# Side-chain requirements for a minibinder against a Streptomyces HEAT repeat protein

An acidic protein surface poses a problem of compensation. Its carboxylates are well solvated, and a binder that covers them must replace the displaced water with polar partners while also fitting the nonpolar patches between them. The site studied here, on a HEAT repeat domain-containing protein from Streptomyces, was such a surface, formed mostly by helices. All structures and binding effects described are computed estimates that await experimental testing.

Target sequence: MDGQQALMALIDSAWAELNGSDAGRRDLCLDTVSDVLETGRLAQDDVERTVGRLATVALSGENHAVRESALHAVCTASAHYELPYRVVEPLAAGADGFEPLLLAYVLSVLGSTRDRAALPVVERFLHHPHPEVRQEASEALTDLDRHREPTRDTTA

Starting minibinder of 69 residues: LAFLYRFHSYYFRRMKEYISEEEFEKIFNRAKDYWERDGGPSNEQVFKKYFARVLKEEGLEDLVIFLRL

The binder initially presented its first helix to the site. Ala2, Tyr5 and Arg6 lay against the region around target Leu101, Tyr105 and Glu136, while Ser9, Tyr10, Arg13 and Arg14 faced target Asp27, Asp31, Asp35 and Glu68. Each design was made from, and compared with, the best design so far. Substituted positions always belong to the binder.

## 1. Leucine at position 10

Leucine in place of Tyr10, in the first helix, was expected to reduce affinity greatly. The tyrosine had rested against target Asp31 and His72 and hydrogen-bonded to Asp31. Leucine kept the His72 contact and a backbone hydrogen bond to target Glu68, but no longer reached Asp31. That loss probably contributed, although contacts elsewhere also shifted. Tyr10 was retained.

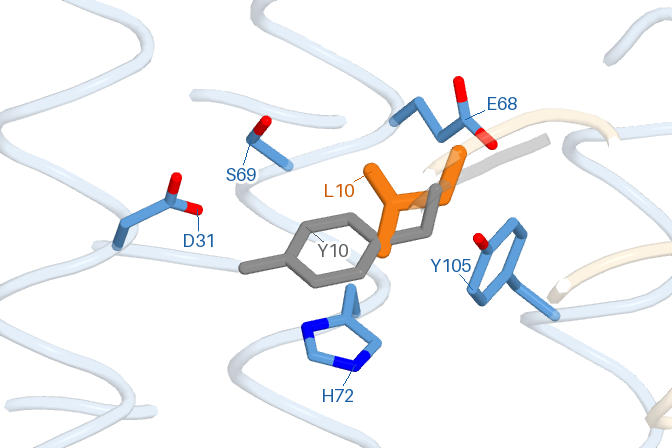
Leucine (new side chain, orange) in place of Tyr10 (old side chain, gray), with target Asp31, Glu68 and His72 in blue. Each close-up shows one of several predicted models, with close polar atoms joined by dashes; the discussion ignores those that don't recur across predictions.

## 2. Tryptophan at position 6

With tryptophan in place of Arg6, also in the first helix, the design was far inferior by the score and was set aside. The indole preserved contact with target Ala104 and Tyr105 and extended to His72 and Cys75, but the salt bridge to target Glu136 disappeared. Added bulk apparently could not compensate when no polar side-chain interaction replaced the bridge.

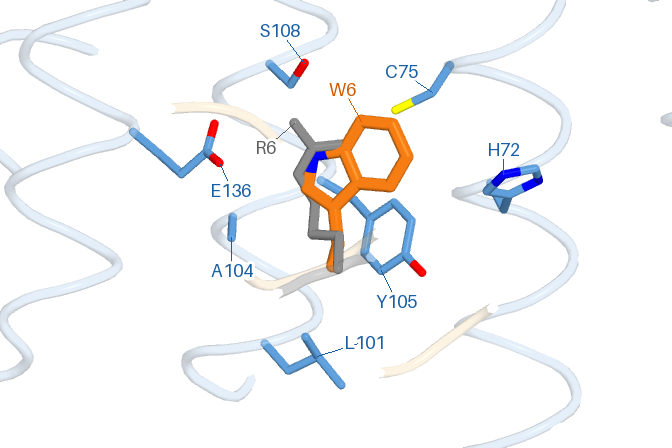
Tryptophan in place of Arg6, among target His72, Cys75, Tyr105 and Glu136.

## 3. Methionine at position 1

Methionine in place of Leu1, at the amino terminus, was expected to enhance affinity. Whereas leucine had only grazed target Glu139, methionine formed a backbone hydrogen bond to it, and binder Arg6 settled against target Glu136. Since the new bond involved the main chain, the benefit may have come from a better-seated terminus. This became the best design so far.

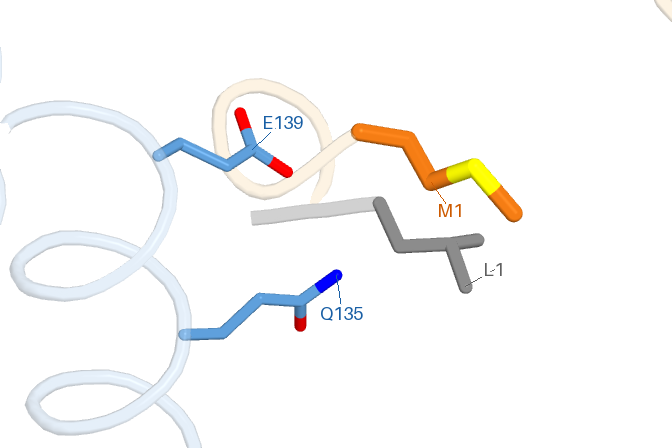
Methionine in place of Leu1, beside target Gln135 and Glu139.

## 4. Asparagine at position 6

Asparagine in place of Arg6 was expected to hurt considerably. In the Met1 design, arginine lay along target Ala104 and Tyr105, hydrogen-bonded to Ser108 and paired with Glu136. Of these partners, asparagine kept only Tyr105, presumably because it was too short to reach the polar groups beyond. Arginine stayed.

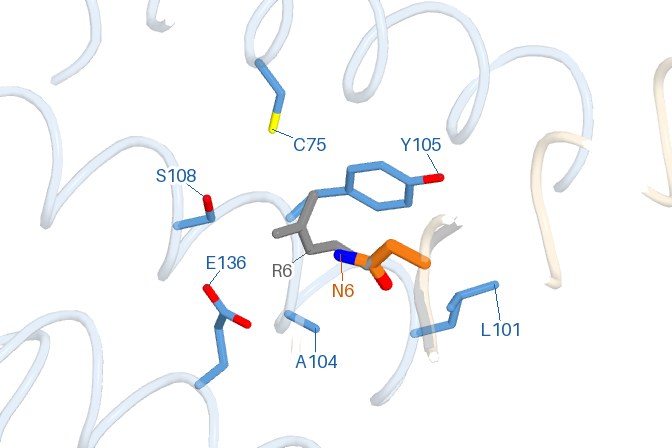
Asparagine in place of Arg6, with target Ala104, Tyr105, Ser108 and Glu136.

## 5. Arginine at position 48

Arginine in place of Lys48, in the third helix, left predicted affinity essentially unchanged. Either residue formed a salt bridge with target Glu38, suggesting that the form of the positive group mattered little. The substitution was not carried forward.

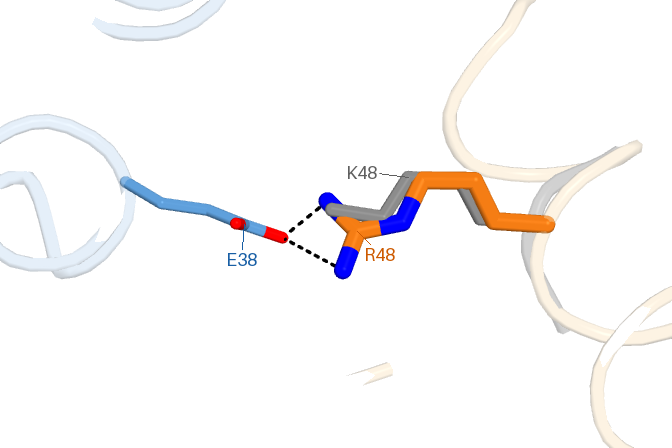
Arginine in place of Lys48, opposite target Glu38.

## 6. Glutamate at position 45

A design with glutamate in place of Gln45, in the third helix, was comparable by the score. Glutamine had touched target His80, whereas glutamate brought a negative charge near target Glu38, and binder Arg6 fitted less closely against target Glu136. The contacts did not explain why these changes were tolerated. Gln45 was kept.

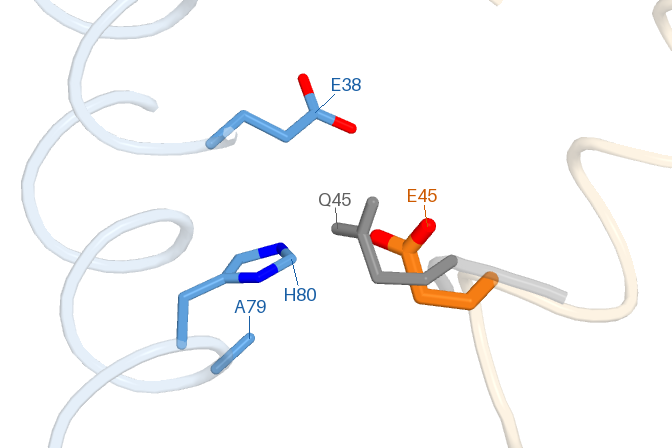
Glutamate in place of Gln45, near target Glu38, Ala79 and His80.

## 7. Aspartate at position 10

Aspartate in place of Tyr10 was far inferior by the score and was discarded. The binder could not be placed reliably, so its new contacts were unknown. Plausibly, exchanging an aromatic ring for a short carboxylate removed the packing on target His72 and introduced repulsion from target Asp31 and Glu68.

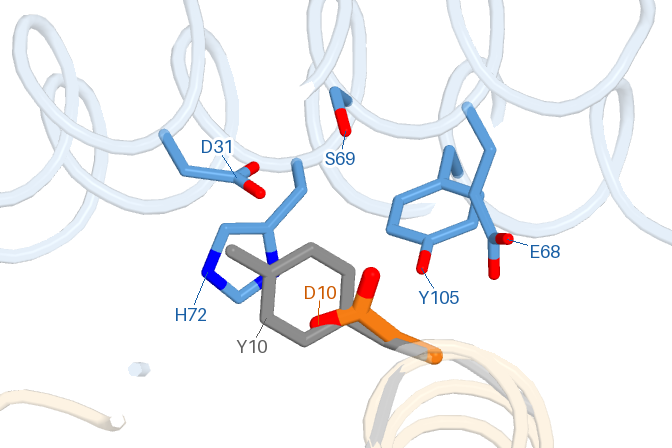
Aspartate in place of Tyr10, overlaid on the earlier design's pose beside target Asp31, Glu68 and His72.

## 8. Lysine at position 14

Lysine in place of Arg14, further along the first helix, was expected to help. In the best design so far, arginine had leaned on target Asp31 and paired with its charge. Lysine bridged to target Asp27 as well as Asp31, perhaps because its compact ammonium group fitted between the carboxylates. Lys14 was carried forward with Met1.

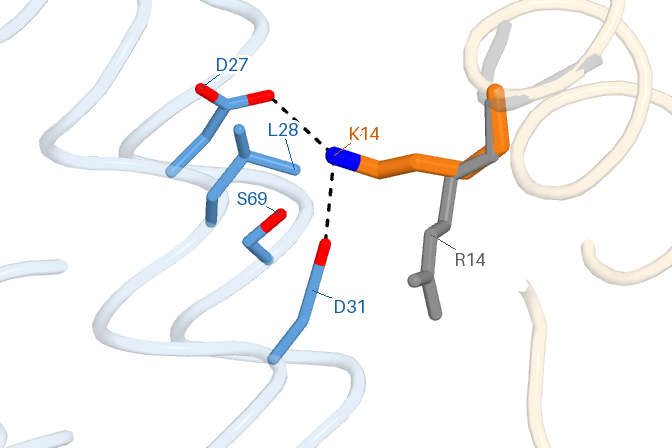
Lysine in place of Arg14, beside target Asp27 and Asp31.

## 9. Histidine at position 2

Histidine in place of Ala2, at the start of the first helix, was expected to reduce affinity. Both residues contacted target Gln135 and Glu136, but alanine's backbone hydrogen bond to target Glu139 gave way to simple packing. The larger ring may have held the helix end away from the surface. Alanine remained.

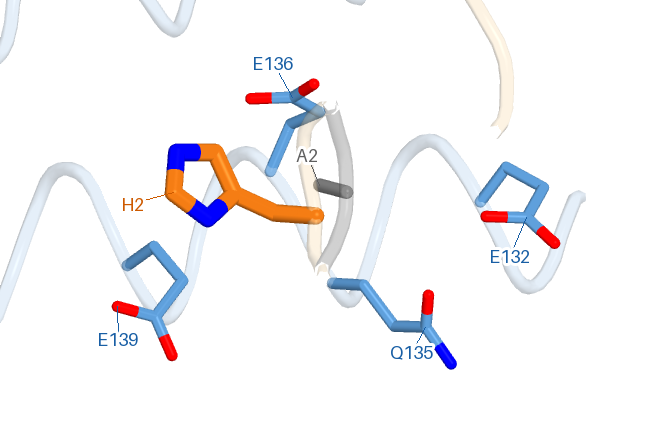
Histidine in place of Ala2, with target Gln135, Glu136 and Glu139.

## 10. Glutamine at positions 2, 6 and 68

This design carried glutamine in place of each of Ala2, Arg6 and Arg68, and it was expected to reduce affinity sharply. Position 2 lost its backbone hydrogen bond to target Glu139. Gln6 hydrogen-bonded to the backbone of target Ala104 but engaged neither Ser108 nor Glu136. Near the binder's carboxyl terminus, Gln68 still touched target Asp35 without the former salt bridge. Removing positive charge from an acidic interface was a likely cost, but no single substitution could be blamed, and none was kept.

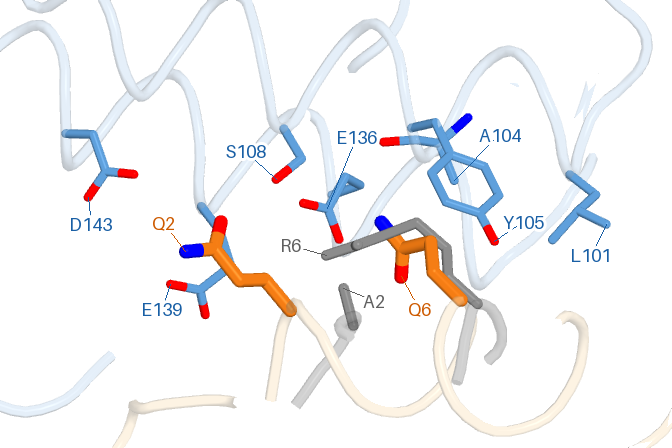
Glutamine in place of both Arg6 and Ala2, with target Ala104, Ser108, Glu136 and Glu139.

## 11. Leucine at position 9

Leucine in place of Ser9, midway along the first helix, proved inferior by the score. It maintained contact with target Leu101 but could not reproduce serine's hydrogen bond to target Glu68. Binder Tyr10 also lost its backbone bond to that glutamate, which suggested that the small hydroxyl side chain helped to seat its neighbours. Ser9 was preserved.

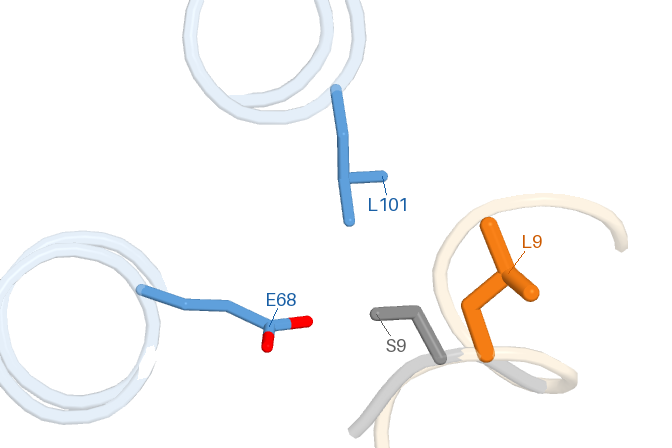
Leucine in place of Ser9, near target Glu68 and Leu101.

## 12. Arginine at position 48 alongside Lys14

Arginine in place of Lys48, now in the design containing Lys14, was expected neither to help nor to hurt. The salt bridge to target Glu38 again persisted without new contacts, and the best design so far stood.

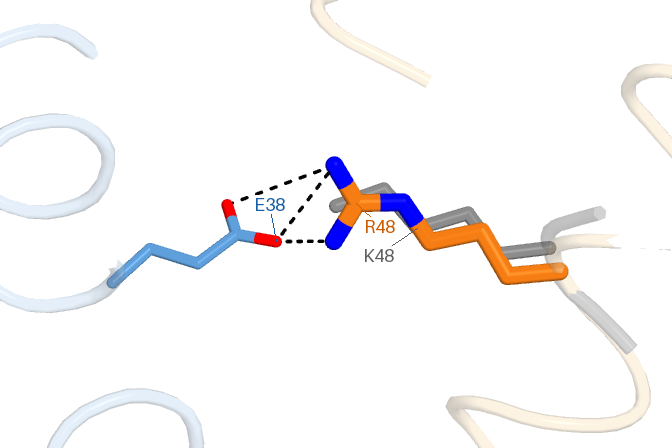
Arginine in place of Lys48, next to target Glu38.

## 13. Substitutions at positions 10, 14 and 43

Phenylalanine in place of Tyr10, arginine in place of Lys14 and threonine in place of Asn43 were together expected to hurt. Phenylalanine still lay against target Asp31 and His72 but lacked the hydroxyl that had bonded to Asp31. Arg14 gave up the bridge to target Asp27, while loop position 43 had no persistent partner in either form. Because the change at position 14 reversed an earlier gain, the hydroxyl's own value remained uncertain. The set was dropped.

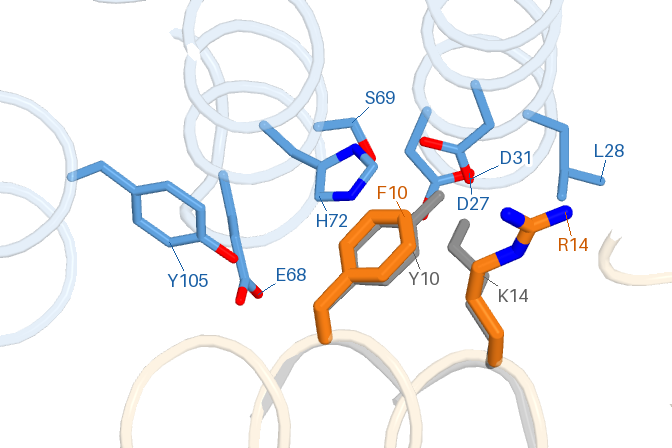
Phenylalanine in place of Tyr10 and arginine in place of Lys14, with target Asp27, Asp31 and His72.

## 14. Valine at position 27

Valine in place of Ile27 made no appreciable difference by the score. Neither side chain at this second-helix position engaged the target consistently, and the loss of a methylene group seemed to be tolerated. Isoleucine was left in place.

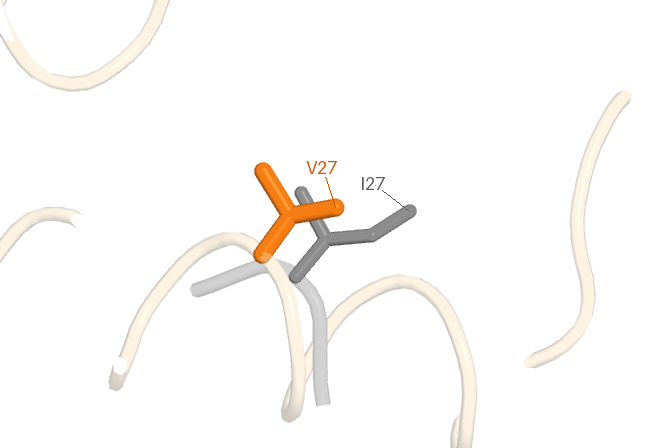
Valine in place of Ile27, with no target residue near enough to be shown.

## 15. Substitutions at positions 5, 45 and 48

Combining histidine in place of Tyr5, leucine in place of Gln45 and asparagine in place of Lys48 gave a design far inferior by the score. No dependable model of the complex emerged. Tyr5 had covered target Leu101, Ala104, His130 and Glu132 and hydrogen-bonded to His130, Lys48 had paired with target Glu38, and Gln45 had been marginal. The smaller ring and the lost charge were both possible causes, but could not be separated. None of the substitutions was adopted.

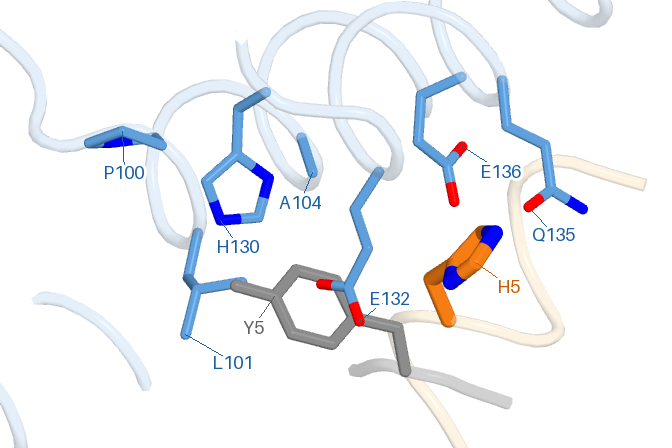
Histidine in place of Tyr5, among target Leu101, Ala104, His130 and Glu132.

## 16. Tyrosine at position 6

Tyrosine in place of Arg6 was expected to leave affinity about the same. It gave up the salt bridge to target Glu136 but, like arginine, lay along target Ala104 and Tyr105 and hydrogen-bonded to Ser108. Tryptophan, asparagine and glutamine had all lacked that bond. Positive charge therefore seemed dispensable here if the side chain combined packing with a well-placed polar tip. Arg6 was nevertheless retained.

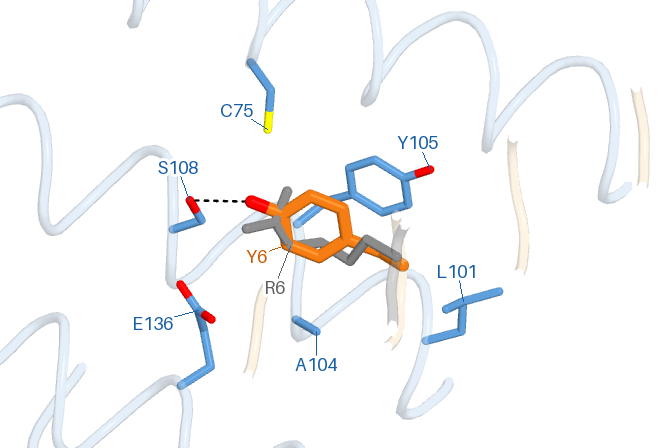
Tyrosine in place of Arg6, with target Ala104, Tyr105, Ser108 and Glu136.

## 17. Substitutions at positions 5, 9 and 14

Asparagine in place of Tyr5, arginine in place of Ser9 and arginine in place of Lys14 were jointly expected to reduce affinity greatly. Asn5 hydrogen-bonded to target Gln135 but withdrew from Leu101, Ala104 and His130. Arg9 exchanged the hydrogen bond to target Glu68 for a salt bridge to Glu132, and Arg14 again missed target Asp27. The new polar contacts apparently did not offset the combined losses, and the design was not pursued.

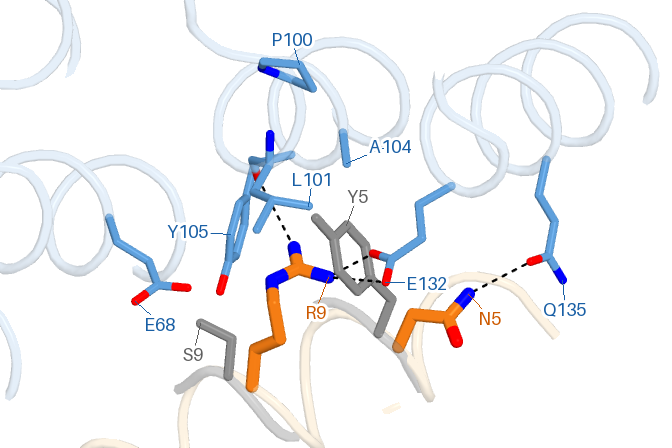
Asparagine in place of Tyr5 and arginine in place of Ser9, with target Glu68, Leu101, Glu132 and Gln135.

## 18. Substitutions at positions 28, 42 and 48

With leucine in place of Phe28, lysine in place of Ser42 and arginine in place of Lys48, the design was superior by the score. Ser42, in a loop, had scarcely reached target Glu139, whereas lysine formed a salt bridge with it. Arg48 maintained the pairing with target Glu38, and position 28, in the second helix, still lacked a steady partner. Binder Glu44 gained a hydrogen bond to target His72, while binder Ala2 lost its bond to Glu139. Lys42 was a plausible contributor, particularly as Arg48 alone had been neutral, but its effect was not separated from that of Leu28. All three were kept.

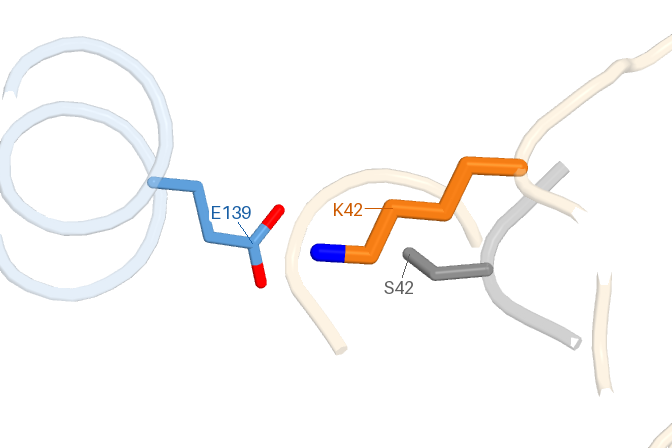
Lysine in place of Ser42, opposite target Glu139.

## The resulting design and the preferences of the site

Design 18 was the best overall and was far superior to the starting binder by the score. It carried Met1, Lys14, Leu28, Lys42 and Arg48, and its interface was predicted with confidence.

Final sequence: MAFLYRFHSYYFRKMKEYISEEEFEKILNRAKDYWERDGGPKNEQVFRKYFARVLKEEGLEDLVIFLRL

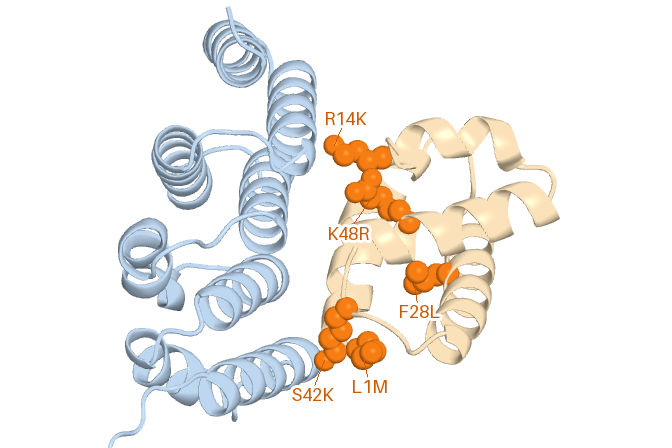
The final complex, with the target in pale blue, the binder in pale orange and the side chains that differ from the start as orange spheres.

The predictions favored an interface carried by the binder's first helix, with small residues set between larger ones that both packed and hydrogen-bonded. Alanine suited position 2, and serine at position 9 supplied a hydroxyl to target Glu68. Tyrosine at position 10 linked target Asp31 and His72. Tyrosine also appeared to suit position 5, over target Leu101 and His130, although it was replaced only in combinations. Position 6 called for a side chain that could cross target Ala104 and Tyr105 and bond to Ser108, as arginine and tyrosine did.

Around this core, the favored designs matched target carboxylates with positive groups. Lysine was preferred to arginine at position 14, facing Asp27 and Asp31, and either served at position 48, facing Glu38. Binder Arg13, Lys42 and Arg68 also formed salt bridges, though their individual contributions were not established. The predictions argued against histidine at position 2, leucine at position 9, aliphatic or acidic replacements at position 10, and side chains at position 6 that reached neither Ser108 nor Glu136 of the target.